Student: The target's only cysteine sits in a helical site crowded with charged side chains. The protein is the crAss001_48 related protein from Aeromonas salmonicida, and the binder is a nanobody, numbered sequentially.

Target: MSDQHIERMRKEHAELCDRLSKLNAFITTDTFGNLAIDEQNRMKRQLVAMREYADMLEARLAAVEEFRAA

Starting nanobody: QVQLVESGGGLVQAGGSLRLSCAASGFTIEFYAMYWYRQAPGKEREWVAAISGSGRITRYADSVKGRFTISRDNAKNTVYLQMNSLKPEDTAVYYCNVRRLDPSGQYGDYWGQGTQVTVSA

Co-folded model of the target and the binder:
Amino acid sequence: MSDQHIERMRKEHAELCDRLSKLNAFITTDTFGNLAIDEQNRMKRQLVAMREYADMLEARLAAVEEFRAA
Amino acid sequence: QVQLVESGGGLVQAGGSLRLSCAASGFTIEFYAMYWYRQAPGKEREWVAAISGSGRITRYADSVKGRFTISRDNAKNTVYLQMNSLKPEDTAVYYCNVRRLDPSGQYGDYWGQGTQVTVSA
Repeated sequence: MSDQHIERMRKEHAELCDRLSKLNAFITTDTFGNLAIDEQNRMKRQLVAMREYADMLEARLAAVEEFRAA
Repeated sequence: QVQLVESGGGLVQAGGSLRLSCAASGFTIEFYAMYWYRQAPGKEREWVAAISGSGRITRYADSVKGRFTISRDNAKNTVYLQMNSLKPEDTAVYYCNVRRLDPSGQYGDYWGQGTQVTVSA
């Protein structure tokens, strides 16, 4: 796996973590609470899906770091 | 500002145990993977362990599998490395690491200053 590919994946992961943090923060706002309940539920489900995607990117990055350490 | 502070290192006999802590400040670790690295004298820094933001994904270098356990406590904003069955070869300075975007949108690594672990025969 190339160094350039690894750096793109690390950047994608960092960007996803930032989006997760922002979405989680938004869910705590009055603006979120004023959204239609179905939209609130969809956004909460979106957070769950994004968390899972972030987990898989973290697993892939950890695997790359394990390979380099060997 | 982002800061990582390692603690818990020391001198221990071979076969012993130590628990390292990495206290983070300036950000909340909840959504970020956290990493342990180590560097022995005269050697390159090497990866030791990783834990995902959720805590569900953990990975270890082959040299420490079965002996070391990474964990996190998001309420304390702290990551741990439980080191069991220590060997002289584990002697190193241990570093905590996170990779994240800075306020300007630039991607970077953040490191602690490290904690010394010395394992005597």

How does the binder meet that cysteine, C17?

Tutor: Binder Y32 lies against it. Nearby, CDR3 covers the target's R10 to E15, while CDR2 and the framework face an acidic stretch from E52 to E66. All structures and outcomes here are computed predictions, not experimental measurements. Each variant carries replacements in the binder and is compared with the incumbent, the best design so far.

Student: Take Y32→L, I57→T and R99→W. Besides Y32 on the cysteine, I57 touches target D55 and A59, and R99 pairs with target E7 while lying against the like-charged R10.

Tutor: The modelled interface deteriorates sharply, and the binder has no reliable placement. Losing the salt bridge may matter, but the three replacements cannot be separated.

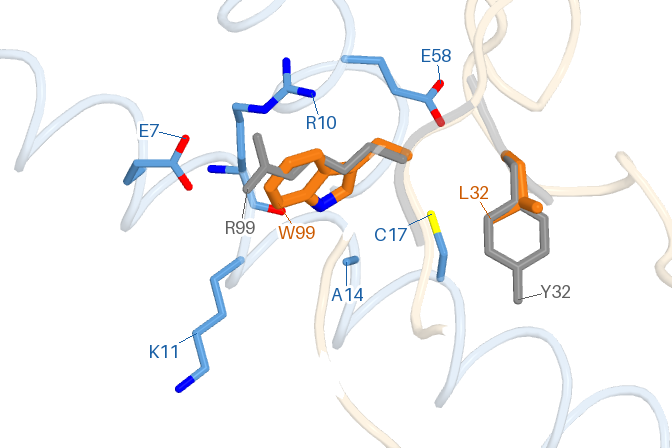
R99→W and Y32→L overlaid on the earlier pose near target E7, R10 and C17, with old side chains gray, new ones orange and target residues blue. Only one of the repeated predictions is pictured each time, with dashes for its possible hydrogen bonds; the text goes by what most predictions agree on, which may be fewer bonds.

Student: What about R99→E alone, reversing the charge beside target E7 and R10?

Tutor: The modelled interface deteriorates, leaving the pose uncertain. Glutamate could attract R10, but repulsion from E7 probably outweighs that.

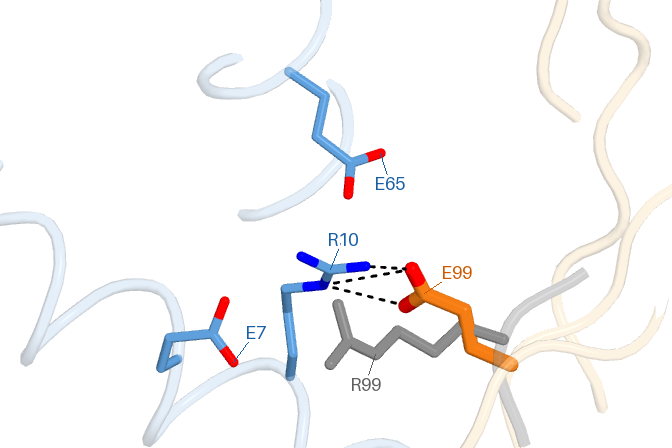
R99→E with target E7, R10 and E65.

Student: Consider R56→S, L101→P and Q106→V. R56 bridges to target E52 and D55, L101 rests on target A14 and E15, and Q106 has no regular partner.

Tutor: A large deterioration follows, with no dependable binding mode. Serine cannot keep those salt bridges, and proline may bend CDR3; either could contribute.

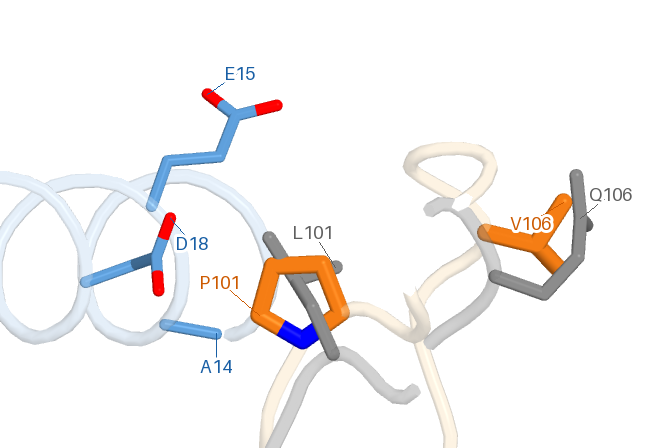
L101→P and Q106→V near target A14, E15 and D18.

Student: And R99→Y, in place of the arginine paired with target E7?

Tutor: The modelled interface holds about level, so the incumbent stays. Tyrosine hydrogen-bonds to E7 and lies along target R10, K11 and A14. Binder Y32 also gains target D18, and Y107 gains target E15. A polar tip and a broad ring seem to compensate for the lost charge.

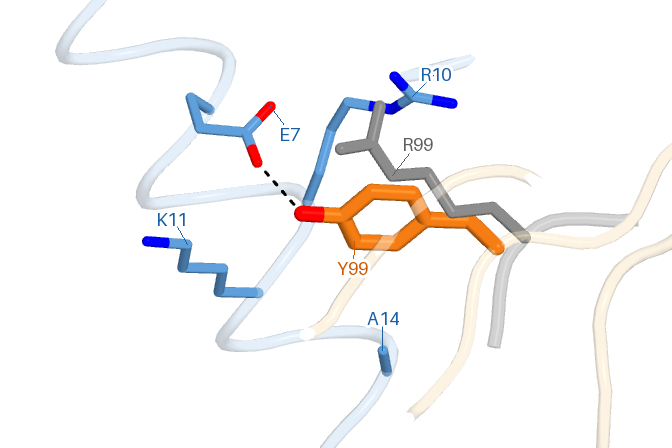
R99→Y among target E7, R10, K11 and A14.

Student: How does R99→L fare at that same spot by target E7 and R10?

Tutor: Here the modelled interface deteriorates greatly, and no convincing pose emerges. Leucine offers no hydrogen bond, so comparison with tyrosine suggests that hydrophobic bulk alone is insufficient among these charges.

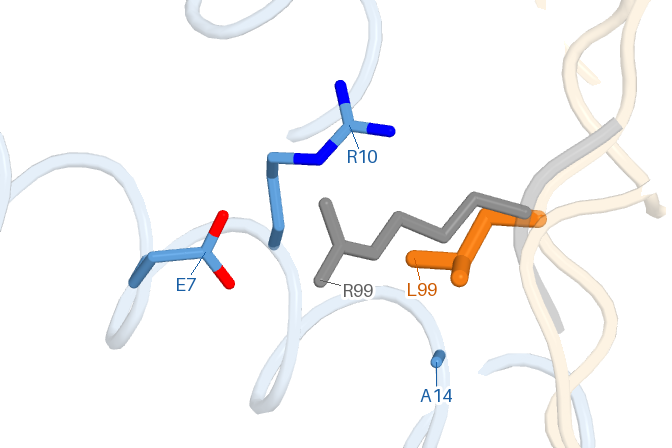
R99→L overlaid on the earlier pose, with target E7, R10 and A14.

Student: In CDR2, take G53→A, S54→T and I57→T. The G53 backbone hydrogen-bonds to target E58, S54 hydrogen-bonds to target D55, and I57 touches target D55 and A59.

Tutor: The modelled interface improves greatly, and this variant becomes the incumbent. A53 keeps the backbone bond, while T54 only grazes target R51 and D55, and T57 grazes A59. Binder R99 now bridges to target E65 instead of E7. Binder F31 loses target L20 and R51, and D109 loses its salt bridge to target R10. These contacts hardly explain the gain. Alanine might steady the loop, but no replacement is isolated.

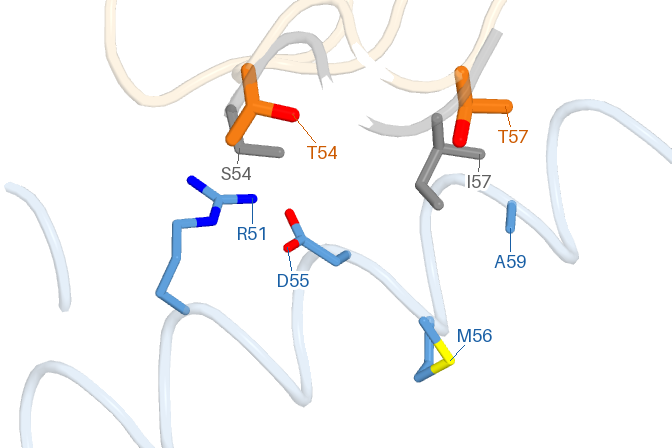
I57→T and S54→T beside target R51, D55 and A59.

Student: On that background, what of Y32→V, R99→P and Y107→P? Y32 covers target C17, R99 meets target R10 and E65, and Y107 spans target R10, K11 and A14.

Tutor: The deterioration is severe, and the model cannot place the binder with confidence. Two aromatic rings and a salt bridge go at once, and the prolines may distort CDR3.

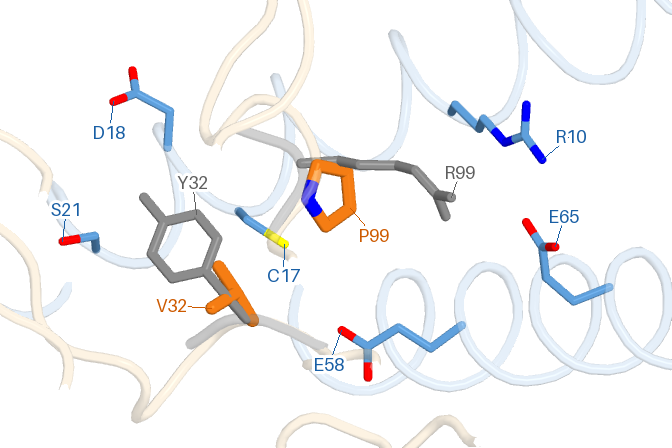
R99→P and Y32→V overlaid on the earlier pose, with target R10, C17 and E65.

Student: Suppose we take S52→Y, T54→D and Y107→D. S52 sits against target E58, T54 brushes target R51 and D55, and Y107 lies across target R10, K11 and A14.

Tutor: The modelled interface deteriorates heavily and lacks a trustworthy pose. Tyrosine may crowd E58, D54 may repel D55, and D107, though near positive charges, gives up the ring's broad surface.

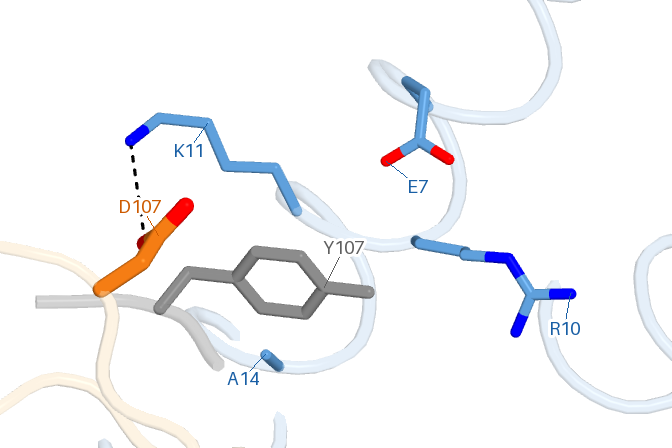
Y107→D with target E7, R10, K11 and A14.

Student: What happens with R59→L, R99→Y and L101→Y? R59 touches target A62 and A63 and bridges to E66. R99 meets target R10 and E65, and L101 touches target A14, E15 and D18.

Tutor: The modelled interface deteriorates sharply, with no clear docking position. Y99 is tolerated in the starting design, which casts suspicion on the lost E66 bridge or the larger residue at 101, although the background has changed.

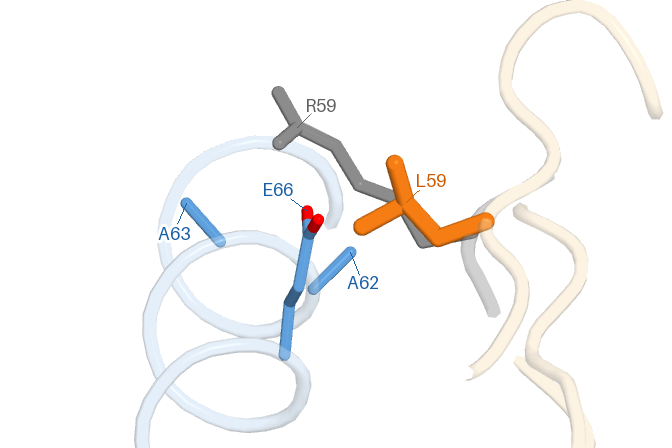
R59→L beside target A62, A63 and E66.

Student: Then take S52→G, R59→S and R99→N, all shorter than the residues now meeting target E58, E66 and E65, respectively.

Tutor: The result is a large deterioration and an unresolved pose. Both arginine salt bridges are removed, and small neutral residues probably cannot make up for them.

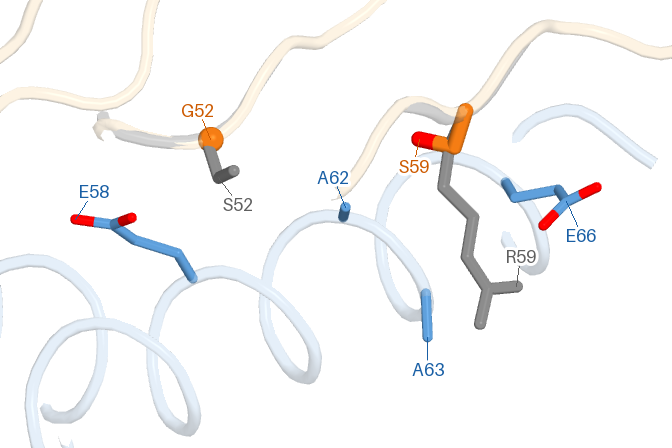
R59→S and S52→G overlaid on the earlier pose, with target E58, A62, A63 and E66.

Student: How about S52→D, R56→V and Y107→K? S52 adjoins target E58, R56 pairs with target D55, and Y107 covers target R10, K11 and A14.

Tutor: The modelled interface deteriorates badly, and the binder's position is in doubt. Charge offers a plausible reading: aspartate approaches an acid, lysine approaches two bases, and valine removes a salt bridge.

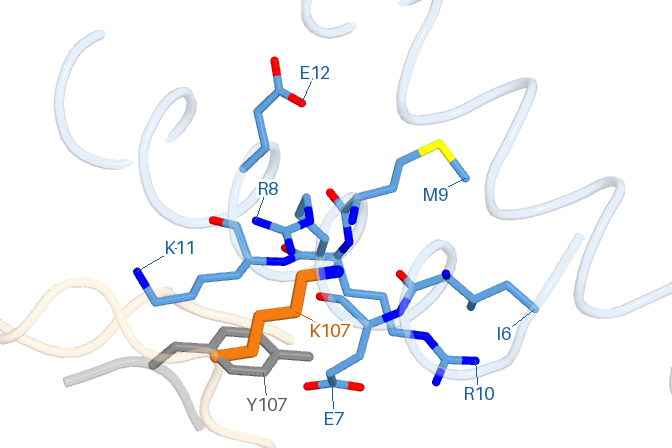
Y107→K overlaid on the earlier pose, near target E7, R10 and K11.

Student: What does R99→L do on this incumbent, where the arginine lies against target R10 and pairs with E65?

Tutor: Again the modelled interface deteriorates greatly, without a credible pose. The same result on two backgrounds supports a need for some polarity here.

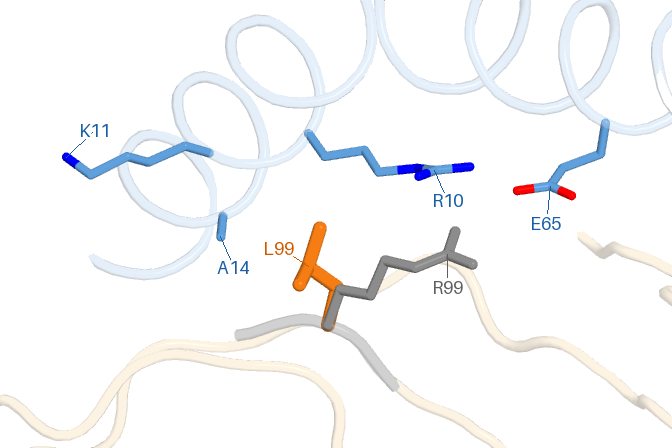
R99→L overlaid on the earlier pose, with target R10, K11, A14 and E65.

Student: And R99→H, between the same target R10 and E65?

Tutor: The modelled interface deteriorates, though less than with leucine. Histidine retains the R10 contact but has no bridge to E65. It is polar, yet probably too short to reach an acid as arginine and tyrosine do.

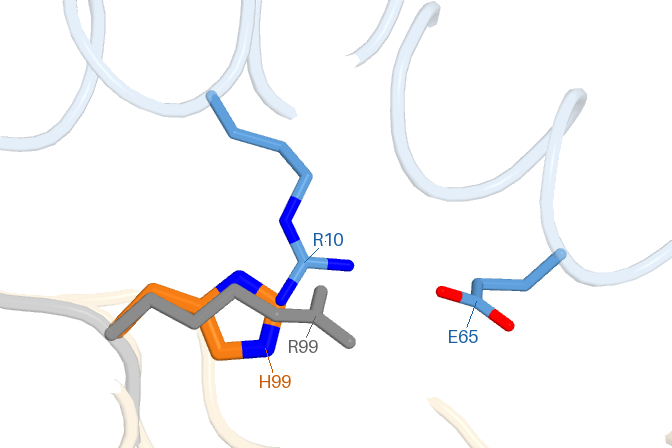
R99→H with target R10 and E65.

Student: Consider Y35→W, S52→Y and R99→K. Y35 lightly touches target L61 and E65, S52 abuts target E58, and R99 contacts target R10 and E65.

Tutor: The deterioration is large, and no pose is well supported. Lysine keeps the charge, so crowding by the two larger rings is plausible, but lysine may also be a poor substitute for arginine.

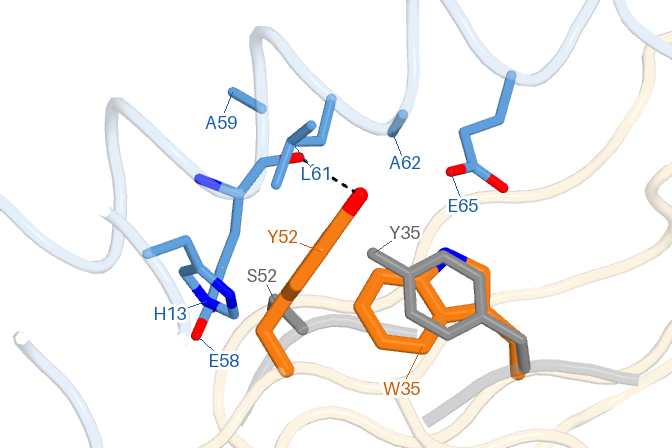
S52→Y and Y35→W near target E58, L61, A62 and E65.

Student: What about F31→Y, T54→K and R99→D? F31 rests against target S21 and N24, T54 skims target R51 and D55, and R99 pairs with target E65 beside R10.

Tutor: The modelled interface deteriorates steeply, leaving no reliable arrangement. An acid at 99 echoes the unfavorable glutamate, though the other two replacements may share the cost.

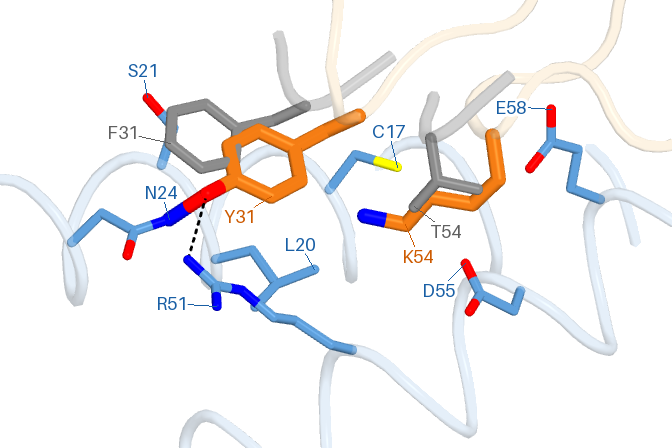
F31→Y and T54→K with target S21, N24, R51 and D55.

Student: Take T58→I, at a CDR2 position with no consistent target contact.

Tutor: The modelled interface improves, giving a new incumbent that also keeps A53, T54 and T57. Isoleucine makes no lasting contact either, so any benefit is presumably indirect, perhaps through support of the loop.

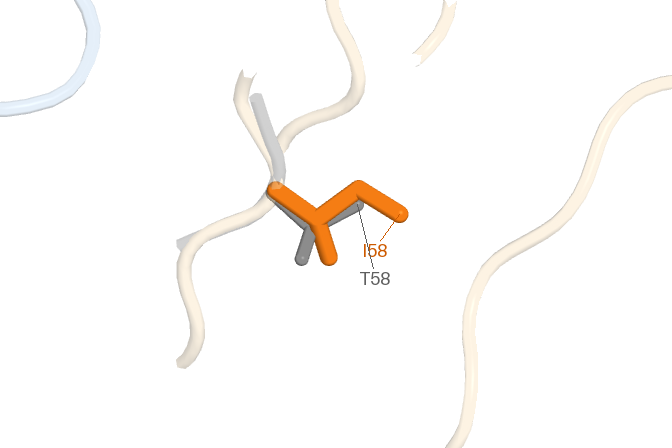
T58→I, with no target residue close enough to be drawn.

Student: In CDR3, what of R100→M, P103→S and D109→E? R100 just grazes target A14, and the other two have no steady partner.

Tutor: Together they bring an improvement, and all three pass into the incumbent. M100 still only grazes A14, while S103 and E109 make no regular contact. Binder Y35 now sits against target E65, and R99 loses its bridge to that residue, so that particular bridge looks dispensable. A change in loop shape is possible, but the contacts do not settle the cause.

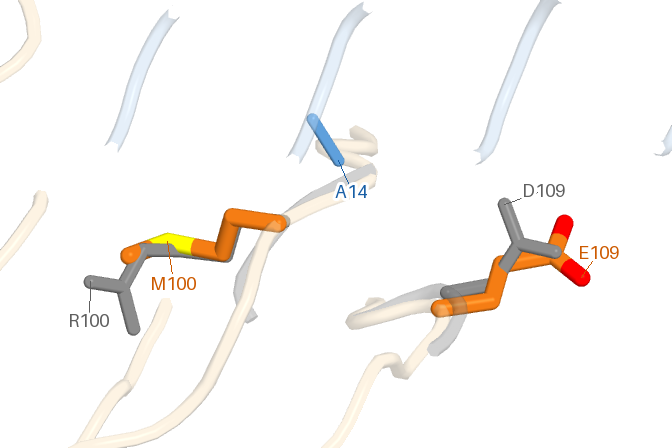
R100→M and D109→E, with target A14.

Student: And Y32→H, R59→H and L101→H? Y32 touches target C17, R59 touches target A62 and pairs with E66, and L101 lies on target A14, E15 and D18.

Tutor: The modelled interface deteriorates greatly, and the pose becomes uncertain. Mostly neutral histidine probably replaces neither arginine's salt bridge nor leucine's nonpolar surface, though their shares are unknown.

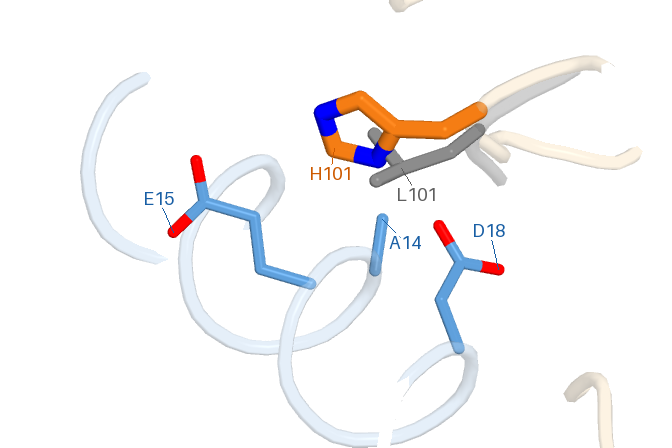
L101→H beside target A14, E15 and D18.

Student: Which design comes out best overall?

Tutor: The one carrying G53→A, S54→T, I57→T, T58→I, R100→M, P103→S and D109→E. Its modelled interface improves greatly on the start, and its pose is predicted with confidence.

Final nanobody: QVQLVESGGGLVQAGGSLRLSCAASGFTIEFYAMYWYRQAPGKEREWVAAISATGRTIRYADSVKGRFTISRDNAKNTVYLQMNSLKPEDTAVYYCNVRMLDSSGQYGEYWGQGTQVTVSA

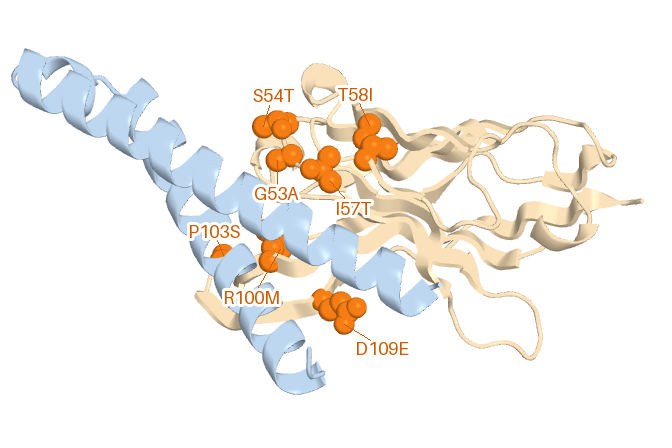
The final complex, with the target pale blue, the binder pale orange and side chains that differ from the start as orange spheres.

Student: So what does this target want from a binder?

Tutor: Along the acidic stretch, the predictions favor positive side chains: binder R56 for target E52 and D55, and binder R59 and K65 for target E66. Binder Y35, Y37 and W47 gather around target E65, with Y37 supplying a hydrogen bond. Target E58 is met by the small binder residues A33 and S52 and the backbone of A53.

On the other helical stretch, they favor rings and nonpolar surface: binder F31 on target L20, S21 and N24, Y32 on C17, L101 on A14, E15 and D18, and Y107 across R10, K11 and A14, with a hydrogen bond to E7. Binder position 99 appears to need a long side chain with a polar tip, arginine or, on the starting background, tyrosine.

The predictions argue against leucine, glutamate or histidine at 99. Bulk or acid at 52, CDR3 prolines at 99, 101 or 107, and removal of R56 or R59 also look unfavorable, though that evidence comes only from combined replacements. The predicted gains come from keeping the main contact residues while adjusting the loop positions around them.